Mutating an antibody Fv against a TfoX C-terminal domain protein

The target is a bacterial TfoX C-terminal domain-containing protein.

Target sequence: MPIDTRPVGQLKNIGPTVARRLMEIGVITRQDLEAVGPAAAYRHISANHPGKHLPVCYYLYSLEGALRDQHWNEIPEEVKRTLQEQVV

Starting Fv, numbered sequentially along each chain: VH: QVQLVQSGAEVKKPGASVKVSCKASGYTFTNGLINWVRQATGQGLEWMGWMVPGSGYTGYAQKFQGRVTMTRNTSISTAYMELSSLRSEDTAVYYCARGASFVDLPKGISRIVWGQGTTVTVSS VL: QSVLTQPPSVSAAPGQKVTISCSGSSSYIEDHTIYWYQQLPGTAPKLLIYSNNKRQSGIPDRFSGSKSGTSATLGITGLQTGDEADYYCGTLQSGDILSWVFGGGTKLTVL

Computed backbone of the complex, before any changes:
């Protein structure tokens, strides 16, 4: 299947709270998450929770790992640096 | 224009099943999800479940587990909700509603839309 | 519903301001985004507010939303007779599956 429309809650690294927060910004499926990207998804989630500390590295790595079908702690270091540079 | 158009009113006897259709237009049907919500006369909104048109995955409210089936036909952009073993308490207006989808919005405006509703009456 | 509490009714005169509250626990309000829906008599619900305080396209700015602690508020200024409707708050709930939870609704009467 060239298009993956699994609900985000079924992706690796994505628990119930993160799945809910993704759905709250209109990111429902893996296809949506791939189109938005981890950095933009984090920014939209963060905007919904002003004043709340949401761990940026945890979100970036969990979302990138979800797209890669990879545990968040196994993301290559160069990918981690690229993700951090995408967050303003 | 994003629009959801539902099938017409139904009158059913207890024990029967009903299948309500919801035809989508004005957006890519496989993006996002469809919710089903019902409302008995003079009552509030009751969420029944969601279905992801692209994959067919569903999540049903516990109250309806075993009685509800939500499906779709992507070739005609139509979602379906079937409720079996009907009782008089199932008399309600049944709505489909599209949840927000970020993919459809080039500049961040969410488009949540409800169908017009389908009245289902269950009477002896 | 017991988890999201709304007053059963509110009323005010045309031109006035009214607020409608939606209260719950931290697990239903504080950590969640709140949606507001208007249901005019005999019609389907219509989204007014999403993400706590953002208006849906086409909704006039006399409708506003806010959230503080375990309470969310829909504000309506410049009341018109056409605003007479039922108003519902709603939120997504985490669990075995993601689900929607709605408040019990508030009937607004414009006198």
């Amino acid at each position: 299947m060239p298009i993956d429309t699994r609900p985000v809650g079924q992706l690796k690294n994505i628990g119930p709270t993160v799945a809910r927060r993704l759905m709250e910004i209109g990111v429902i499926t893996r296809q949506d998450l791939e189109a938005v990207g981890p950095a933009a998804a984090y920014r939209h989630i963060s905007a919904n929770h002003p004043g709340k500390h949401l761990p940026v590295c945890y979100y970036l790595y969990s979302l990138e790992g979800a797209l890669r079908d990879q545990h968040w702690n196994e993301i290559p270091e160069e990918v981690k640096r690229t993700l951090q540079e995408q967050v303003v | 224009q994003v629009q959801l158009v539902q099938s017409g009113a139904e009158v059913k006897k207890p024990g029967a099943s009903v299948k309500v259709s919801c035809k989508a237009s004005g957006y890519t049907f496989t993006n996002g999800l469809i919710n089903w919500v019902r409302q008995a006369t003079g009552q509030g909104l009751e969420w029944m479940g969601w279905m992801v048109p692209g994959s067919g995955y569903t999540g049903y409210a516990q109250k309806f587990q075993g009685r509800v089936t939500m499906t779709r036909n992507t070739s005609i952009s139509t979602a379906y909700m079937e409720l079996s073993s009907l009782r008089s308490e199932d008399t309600a207006v049944y709505y489909c509603a599209r949840g927000a989808s970020f993919v459809d919005l080039p500049k961040g405006i969410s488009r949540i839309v409800w169908g017009q509703g389908t009245t289902v009456t269950v009477s002896s | 519903q017991s988890v999201l509490t709304q007053p059963p009714s509110v009323s005010a005169a045309p031109g006035q301001k009214v607020t409608i509250s939606c209260s719950g626990s931290s697990s239903y309000i504080e950590d969640h985004t709140i949606y507001w829906y208007q249901q005019l008599p005999g019609t389907a619900p219509k989204l007014l507010i999403y993400s706590n305080n953002k208006r849906q396209s086409g909704i006039p700015d006399r409708f506003s939303g806010s959230k503080s602690g375990t309470s969310a508020t829909l504000g309506i200024t410049g009341l018109q007779t056409g605003d007479e409707a039922d108003y519902y708050c709603g939120t997504l709930q985490s669990g075995d599956i993601l689900s929607w939870v709605f408040g019990g609704g508030t009937k607004l009467t414009v006198l």

All structures and binding outcomes here are computer predictions rather than measurements.

1. Heavy-chain Val52Ile enlarges a CDR-H2 residue that only grazes target Thr5, Pro7, Ile28 and Thr29. Think of it as an upgrade to predicted binding, and the new baseline. Isoleucine settles against Pro7, Ile28 and Thr29. Its extra carbon probably fills a gap, outweighing the hydrogen bonds lost between heavy-chain Ser55 and target Thr5.

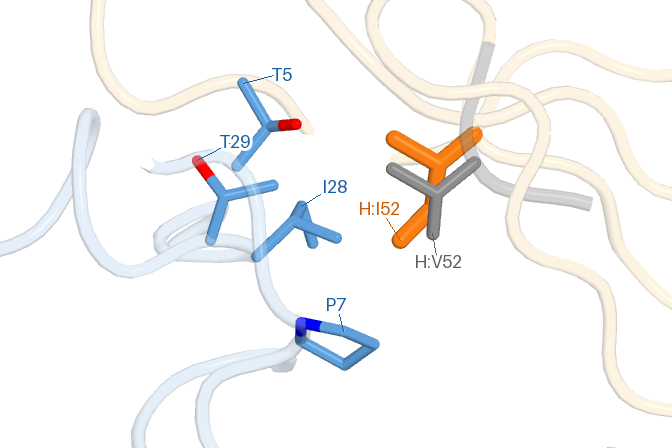
Heavy-chain Val52Ile, old side chain gray and new orange, with target Thr5, Pro7, Ile28 and Thr29 in blue. Throughout, dashed lines are the polar contacts of just the one model drawn; the text goes by what most predictions agree on, which may be fewer bonds.

2. Heavy-chain Leu105His + light-chain His32Glu changes a leucine lying against target Ile25 and His44, and a histidine against target Arg20. Owing to the pair, the modelled complex weakens, so the baseline stands. His105 disengages, while Glu32 forms a salt bridge with Arg20 but sits near target Glu24. Lost packing and charge repulsion could both contribute.

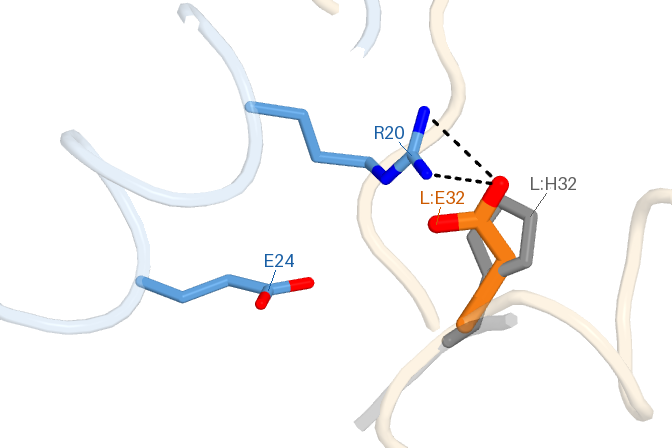
Light-chain His32Glu with target Arg20 and Glu24.

3. Heavy-chain Leu105Gln + light-chain Leu92Gln replaces that same leucine and one in CDR-L3 that touches target Arg20, Met23 and Glu24. These mutations disfavor predicted binding and are dropped. Gln105 finds no lasting partner, and Gln92 keeps only Arg20. Polar amides probably cover these surfaces less well than leucines.

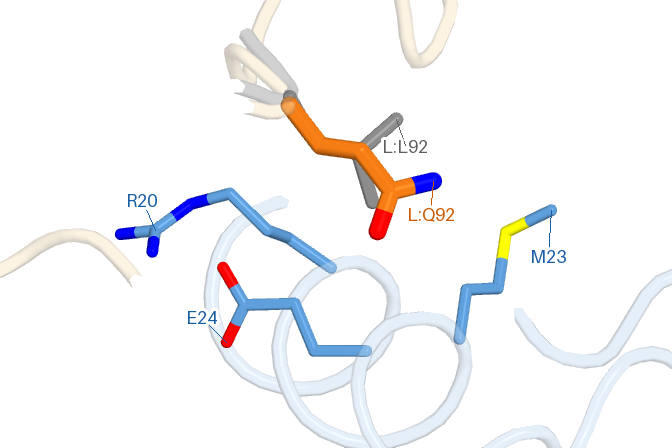
Light-chain Leu92Gln with target Arg20, Met23 and Glu24.

4. Light-chain His32Gln alters the CDR-L1 residue resting on target Arg20. Afterwards, the Fv is expected to hold on about as tightly as the baseline, which keeps histidine. Glutamine preserves the contact and hydrogen-bonds to Arg20, suggesting that the ring is dispensable.

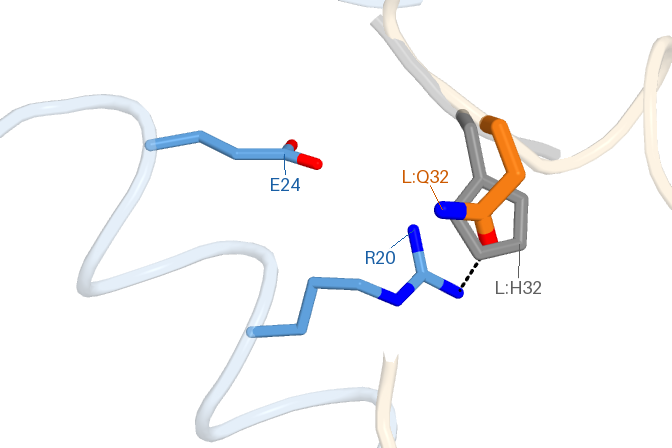
Light-chain His32Gln with target Arg20 and Glu24.

5. Light-chain Glu30Tyr + Asp31Tyr replaces two CDR-L1 acids. Glu30 has no stable partner, whereas Asp31 forms salt bridges with target Arg21 and Lys52. Predicted affinity falls far below the baseline. Tyr30 reaches Lys52 and Tyr31 retains a backbone hydrogen bond to target Arg20, but the salt bridges vanish. Removing negative charge opposite this basic patch is the likely cost.

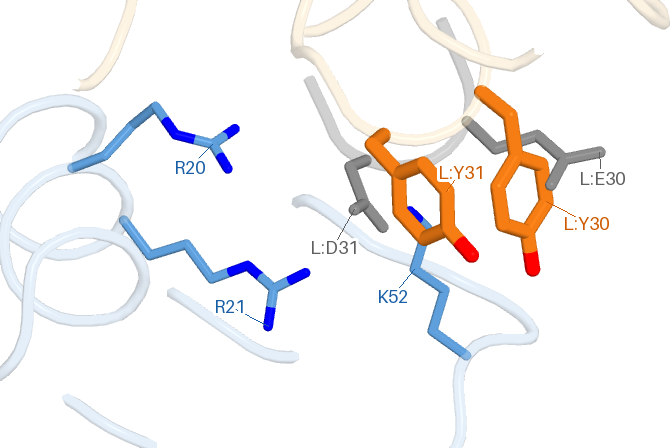
Light-chain Glu30Tyr + Asp31Tyr with target Arg20, Arg21 and Lys52.

6. Heavy-chain Phe102Asp + light-chain Asn52Pro removes a CDR-H3 ring lying against target Asp32, Ala35 and Val36, and an asparagine brushing target Asn48. Think of the pair as neutral for predicted binding; it is not carried forward. Asp102 loses the packing but keeps the backbone hydrogen bond to target Gly26. Gains elsewhere may compensate, as heavy-chain Trp50 meets target Pro7 and heavy-chain Ser55 bonds to target Thr5 again.

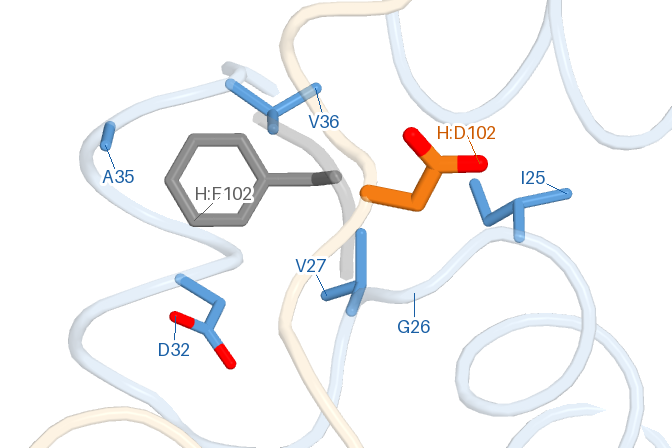
Heavy-chain Phe102Asp with target Gly26, Asp32, Ala35 and Val36.

7. Light-chain His32Trp + Leu92His changes two neighbors of target Arg20, with the leucine also touching target Met23 and Glu24. Owing to these mutations, the computed complex weakens greatly. Trp32 stays on Arg20, but His92 merely skims Glu24, and light-chain Ser94 lets go of target Pro16. The new rings may fit this helix poorly enough to unsettle CDR-L3.

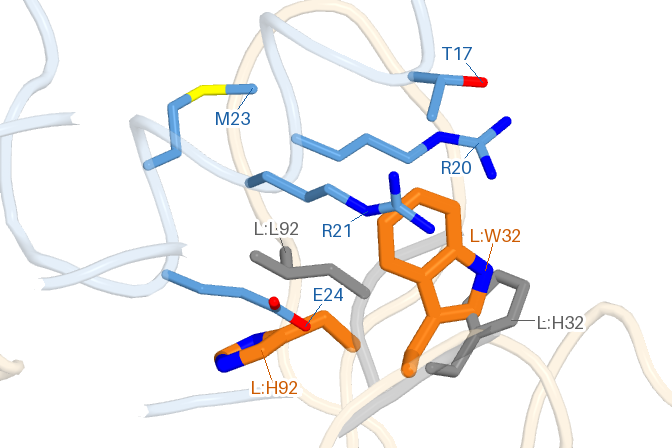
Light-chain His32Trp + Leu92His with target Arg20, Met23 and Glu24.

8. Heavy-chain Ile52Val + light-chain Leu98Asp reverses step 1 and replaces a leucine covering target Ala19, Arg20 and Met23. The combination disfavors modelled binding and is set aside. Val52 hardly reaches target Ile28 and Thr29, and Asp98 retains only Met23. Thinner hydrophobic contact probably outweighs a new hydrogen bond from light-chain Asn52 to the backbone of target Asn48.

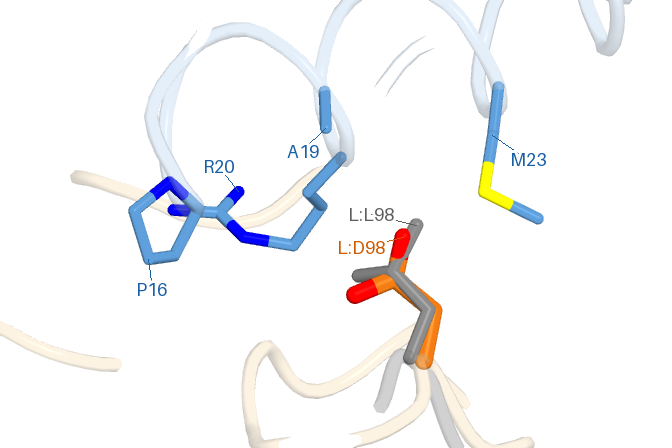
Light-chain Leu98Asp with target Pro16, Ala19, Arg20 and Met23.

9. Light-chain Ser94Leu + Leu98Asp pairs the same aspartate with the loss of a serine that hydrogen-bonds to the target's Arg20 and Pro16 backbone. Afterwards, the Fv is predicted to hold on far more loosely than the baseline. Leu94 touches Arg20 without those bonds, and Asp98 scarcely reaches target Met23. Despite the nearby arginine, an acid seems a poor substitute for nonpolar contact here, though its effect is not isolated.

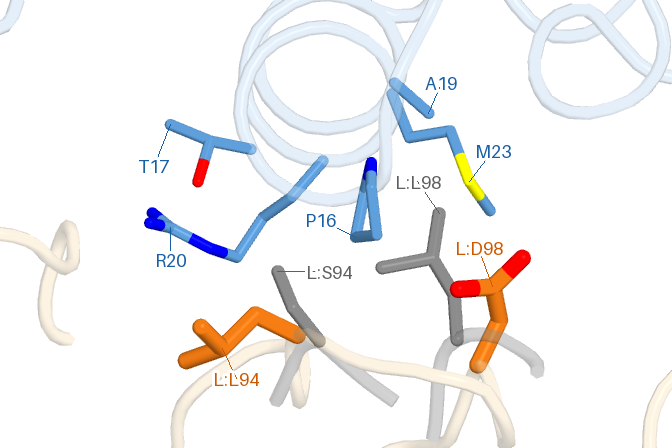
Light-chain Ser94Leu + Leu98Asp with target Pro16, Ala19, Arg20 and Met23.

10. Heavy-chain Val103Ile + light-chain Gln56Ser changes two residues with no persistent hold on the target. Predicted affinity improves, and both enter the baseline. Ile103 reaches target Gln31 and Ala35, and heavy-chain Gly54 and Ser55 hydrogen-bond to target Thr5, although heavy-chain Phe102 and Leu105 give up some packing. Ser56 remains unengaged, so the longer isoleucine is a plausible explanation, but the mutations are not tested separately.

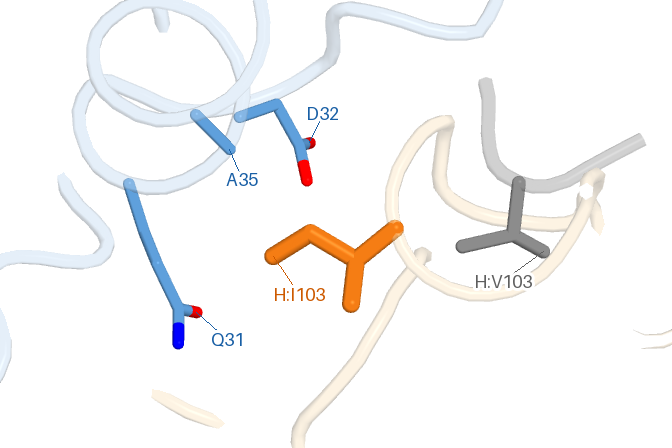
Heavy-chain Val103Ile with target Gln31, Asp32 and Ala35.

11. Heavy-chain Ile52Asn + Gly99Ala changes the isoleucine on target Pro7, Ile28 and Thr29, and a glycine just within reach of Ile28. Think of this as a large downgrade to predicted binding. Asn52 trades its packing for a hydrogen bond to the backbone of target Thr5, while heavy-chain Gly54 and Ser55 lose their bonds to that residue. Ala99 stays marginal, so the vacated hydrophobic patch is the likelier cause.

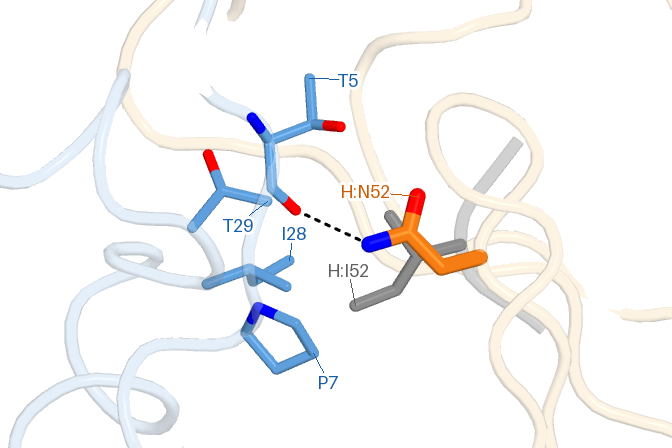
Heavy-chain Ile52Asn with target Thr5, Pro7, Ile28 and Thr29.

12. Heavy-chain Phe102Tyr adds a hydroxyl to a ring that now lies against target Gly26, Val27, Val36 and His44. With that addition, the modelled complex weakens. Tyr102 keeps the backbone bond to Gly26 but shifts toward target Asp32 and Ala35, and heavy-chain Ile103 loses its contacts. The ring appears to displace its neighbor.

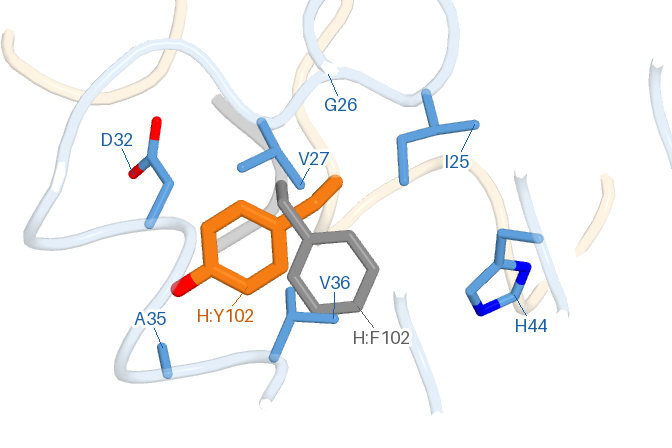
Heavy-chain Phe102Tyr with target Gly26, Val27, Asp32, Ala35, Val36 and His44.

13. Heavy-chain Phe102Lys swaps the same ring for a flexible, positive side chain. At this site, lysine disfavors predicted binding, so phenylalanine stays. Lys102 makes only glancing contacts and loses the backbone bond to target Gly26. Aspartate keeps that bond in step 6, which may explain its tolerance, albeit in a double mutant on an earlier baseline.

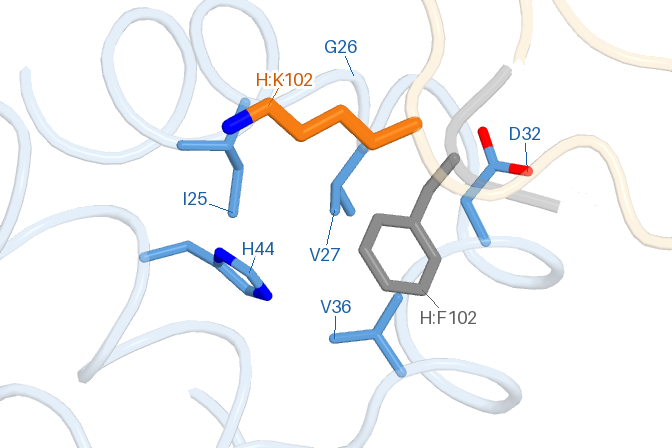
Heavy-chain Phe102Lys with target Ile25, Gly26, Val27, Val36 and His44.

14. Heavy-chain Ile52Leu + light-chain Tyr35Arg reshapes the residue on target Pro7, Ile28 and Thr29, and replaces a tyrosine grazing target Glu24. Afterwards, the expected grip is much looser than the baseline's. Leu52 keeps the same partners, Arg35 has no stable one, and heavy-chain Gly54 and Ile103 lose ties to target Thr5 and Ala35, respectively. These modest changes do not explain so large a drop.

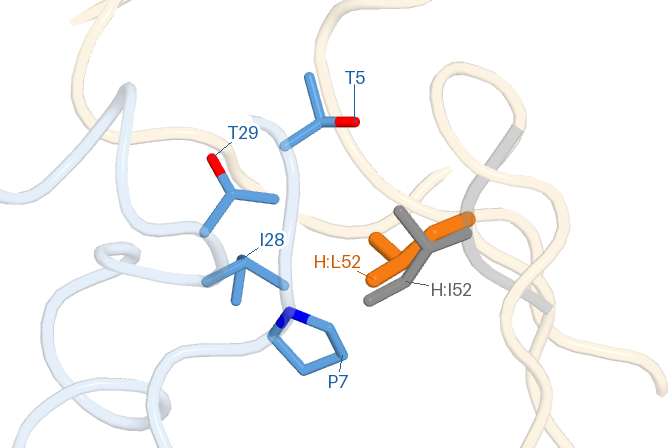
Heavy-chain Ile52Leu with target Thr5, Pro7, Ile28 and Thr29.

15. Heavy-chain Gly99Gln + light-chain Leu98Val enlarges the glycine near target Ile28 and shortens the leucine on target Ala19, Arg20 and Met23. Computed affinity improves, making this the baseline. Val98 keeps the leucine's partners, Gln99 only brushes Met23 and Ile28, and light-chain Ser94 gains packing against Arg20. CDR-L3 may sit more snugly, but neither mutation can be credited alone.

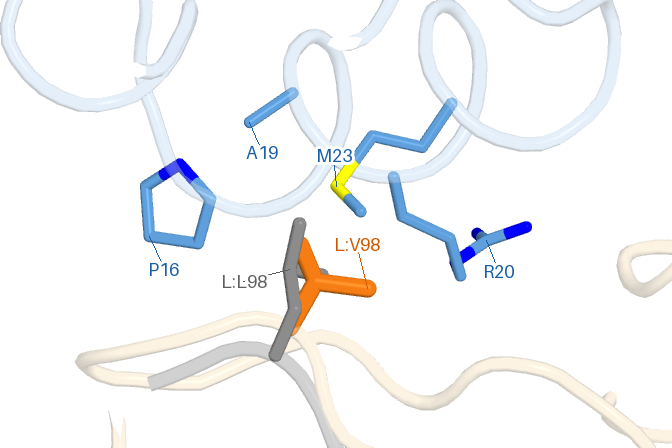
Light-chain Leu98Val with target Pro16, Ala19, Arg20 and Met23.

16. Light-chain Gly95Ser adds a side chain where CDR-L3 skims target Pro16. Think of it as neutral for predicted binding; the baseline keeps glycine. Ser95 remains just as peripheral, which may be why it matters little, although light-chain Ser94 loses its hold on target Arg20.

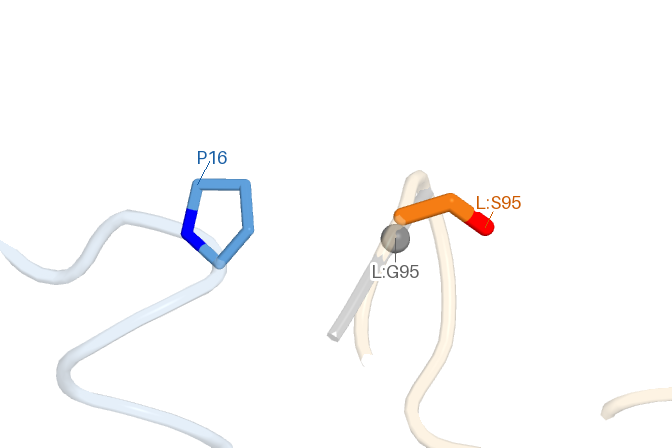
Light-chain Gly95Ser with target Pro16.

The best design comes from step 15 and is predicted to bind far better than the start. It carries heavy-chain Val52Ile + Gly99Gln + Val103Ile and light-chain Gln56Ser + Leu98Val.

Final Fv: VH: QVQLVQSGAEVKKPGASVKVSCKASGYTFTNGLINWVRQATGQGLEWMGWMIPGSGYTGYAQKFQGRVTMTRNTSISTAYMELSSLRSEDTAVYYCARQASFIDLPKGISRIVWGQGTTVTVSS VL: QSVLTQPPSVSAAPGQKVTISCSGSSSYIEDHTIYWYQQLPGTAPKLLIYSNNKRSSGIPDRFSGSKSGTSATLGITGLQTGDEADYYCGTLQSGDIVSWVFGGGTKLTVL

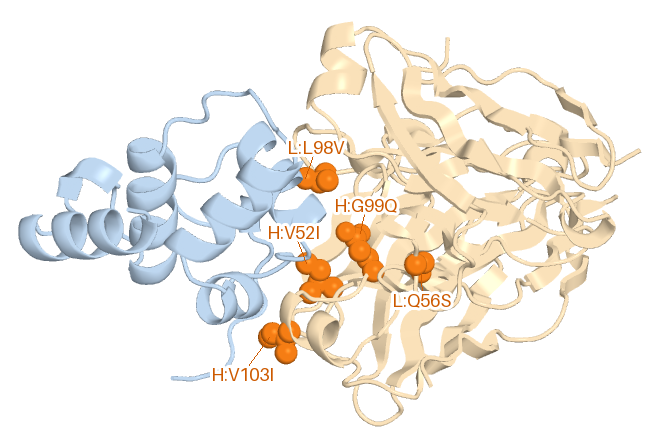
The final complex, with the target pale blue, the Fv pale orange and side chains that differ from the start as orange spheres.

On the heavy chain, the predictions favor closely fitted hydrophobic residues: Ile52 against target Pro7, Ile28 and Thr29, Phe102 with its backbone bonded to target Gly26, and probably Ile103 against target Gln31 and Ala35. Single mutations support isoleucine over valine at 52, and phenylalanine over tyrosine or lysine at 102.

On the light chain, they favor mixed chemistry around the target's Arg20 helix: an acid at 31 for the basic patch, histidine or glutamine at 32, a small hydrogen-bonding residue at 94, and aliphatic side chains at 92 and 98.

The remaining cautions come from paired mutations and are less certain. The predictions disfavor stripping the CDR-L1 acids, putting polar residues at heavy-chain 52 and 105 or light-chain 92 and 98, and combining heavy-chain Leu52 with light-chain Arg35. Overall, they favor small adjustments to nonpolar fit that preserve the existing salt bridges.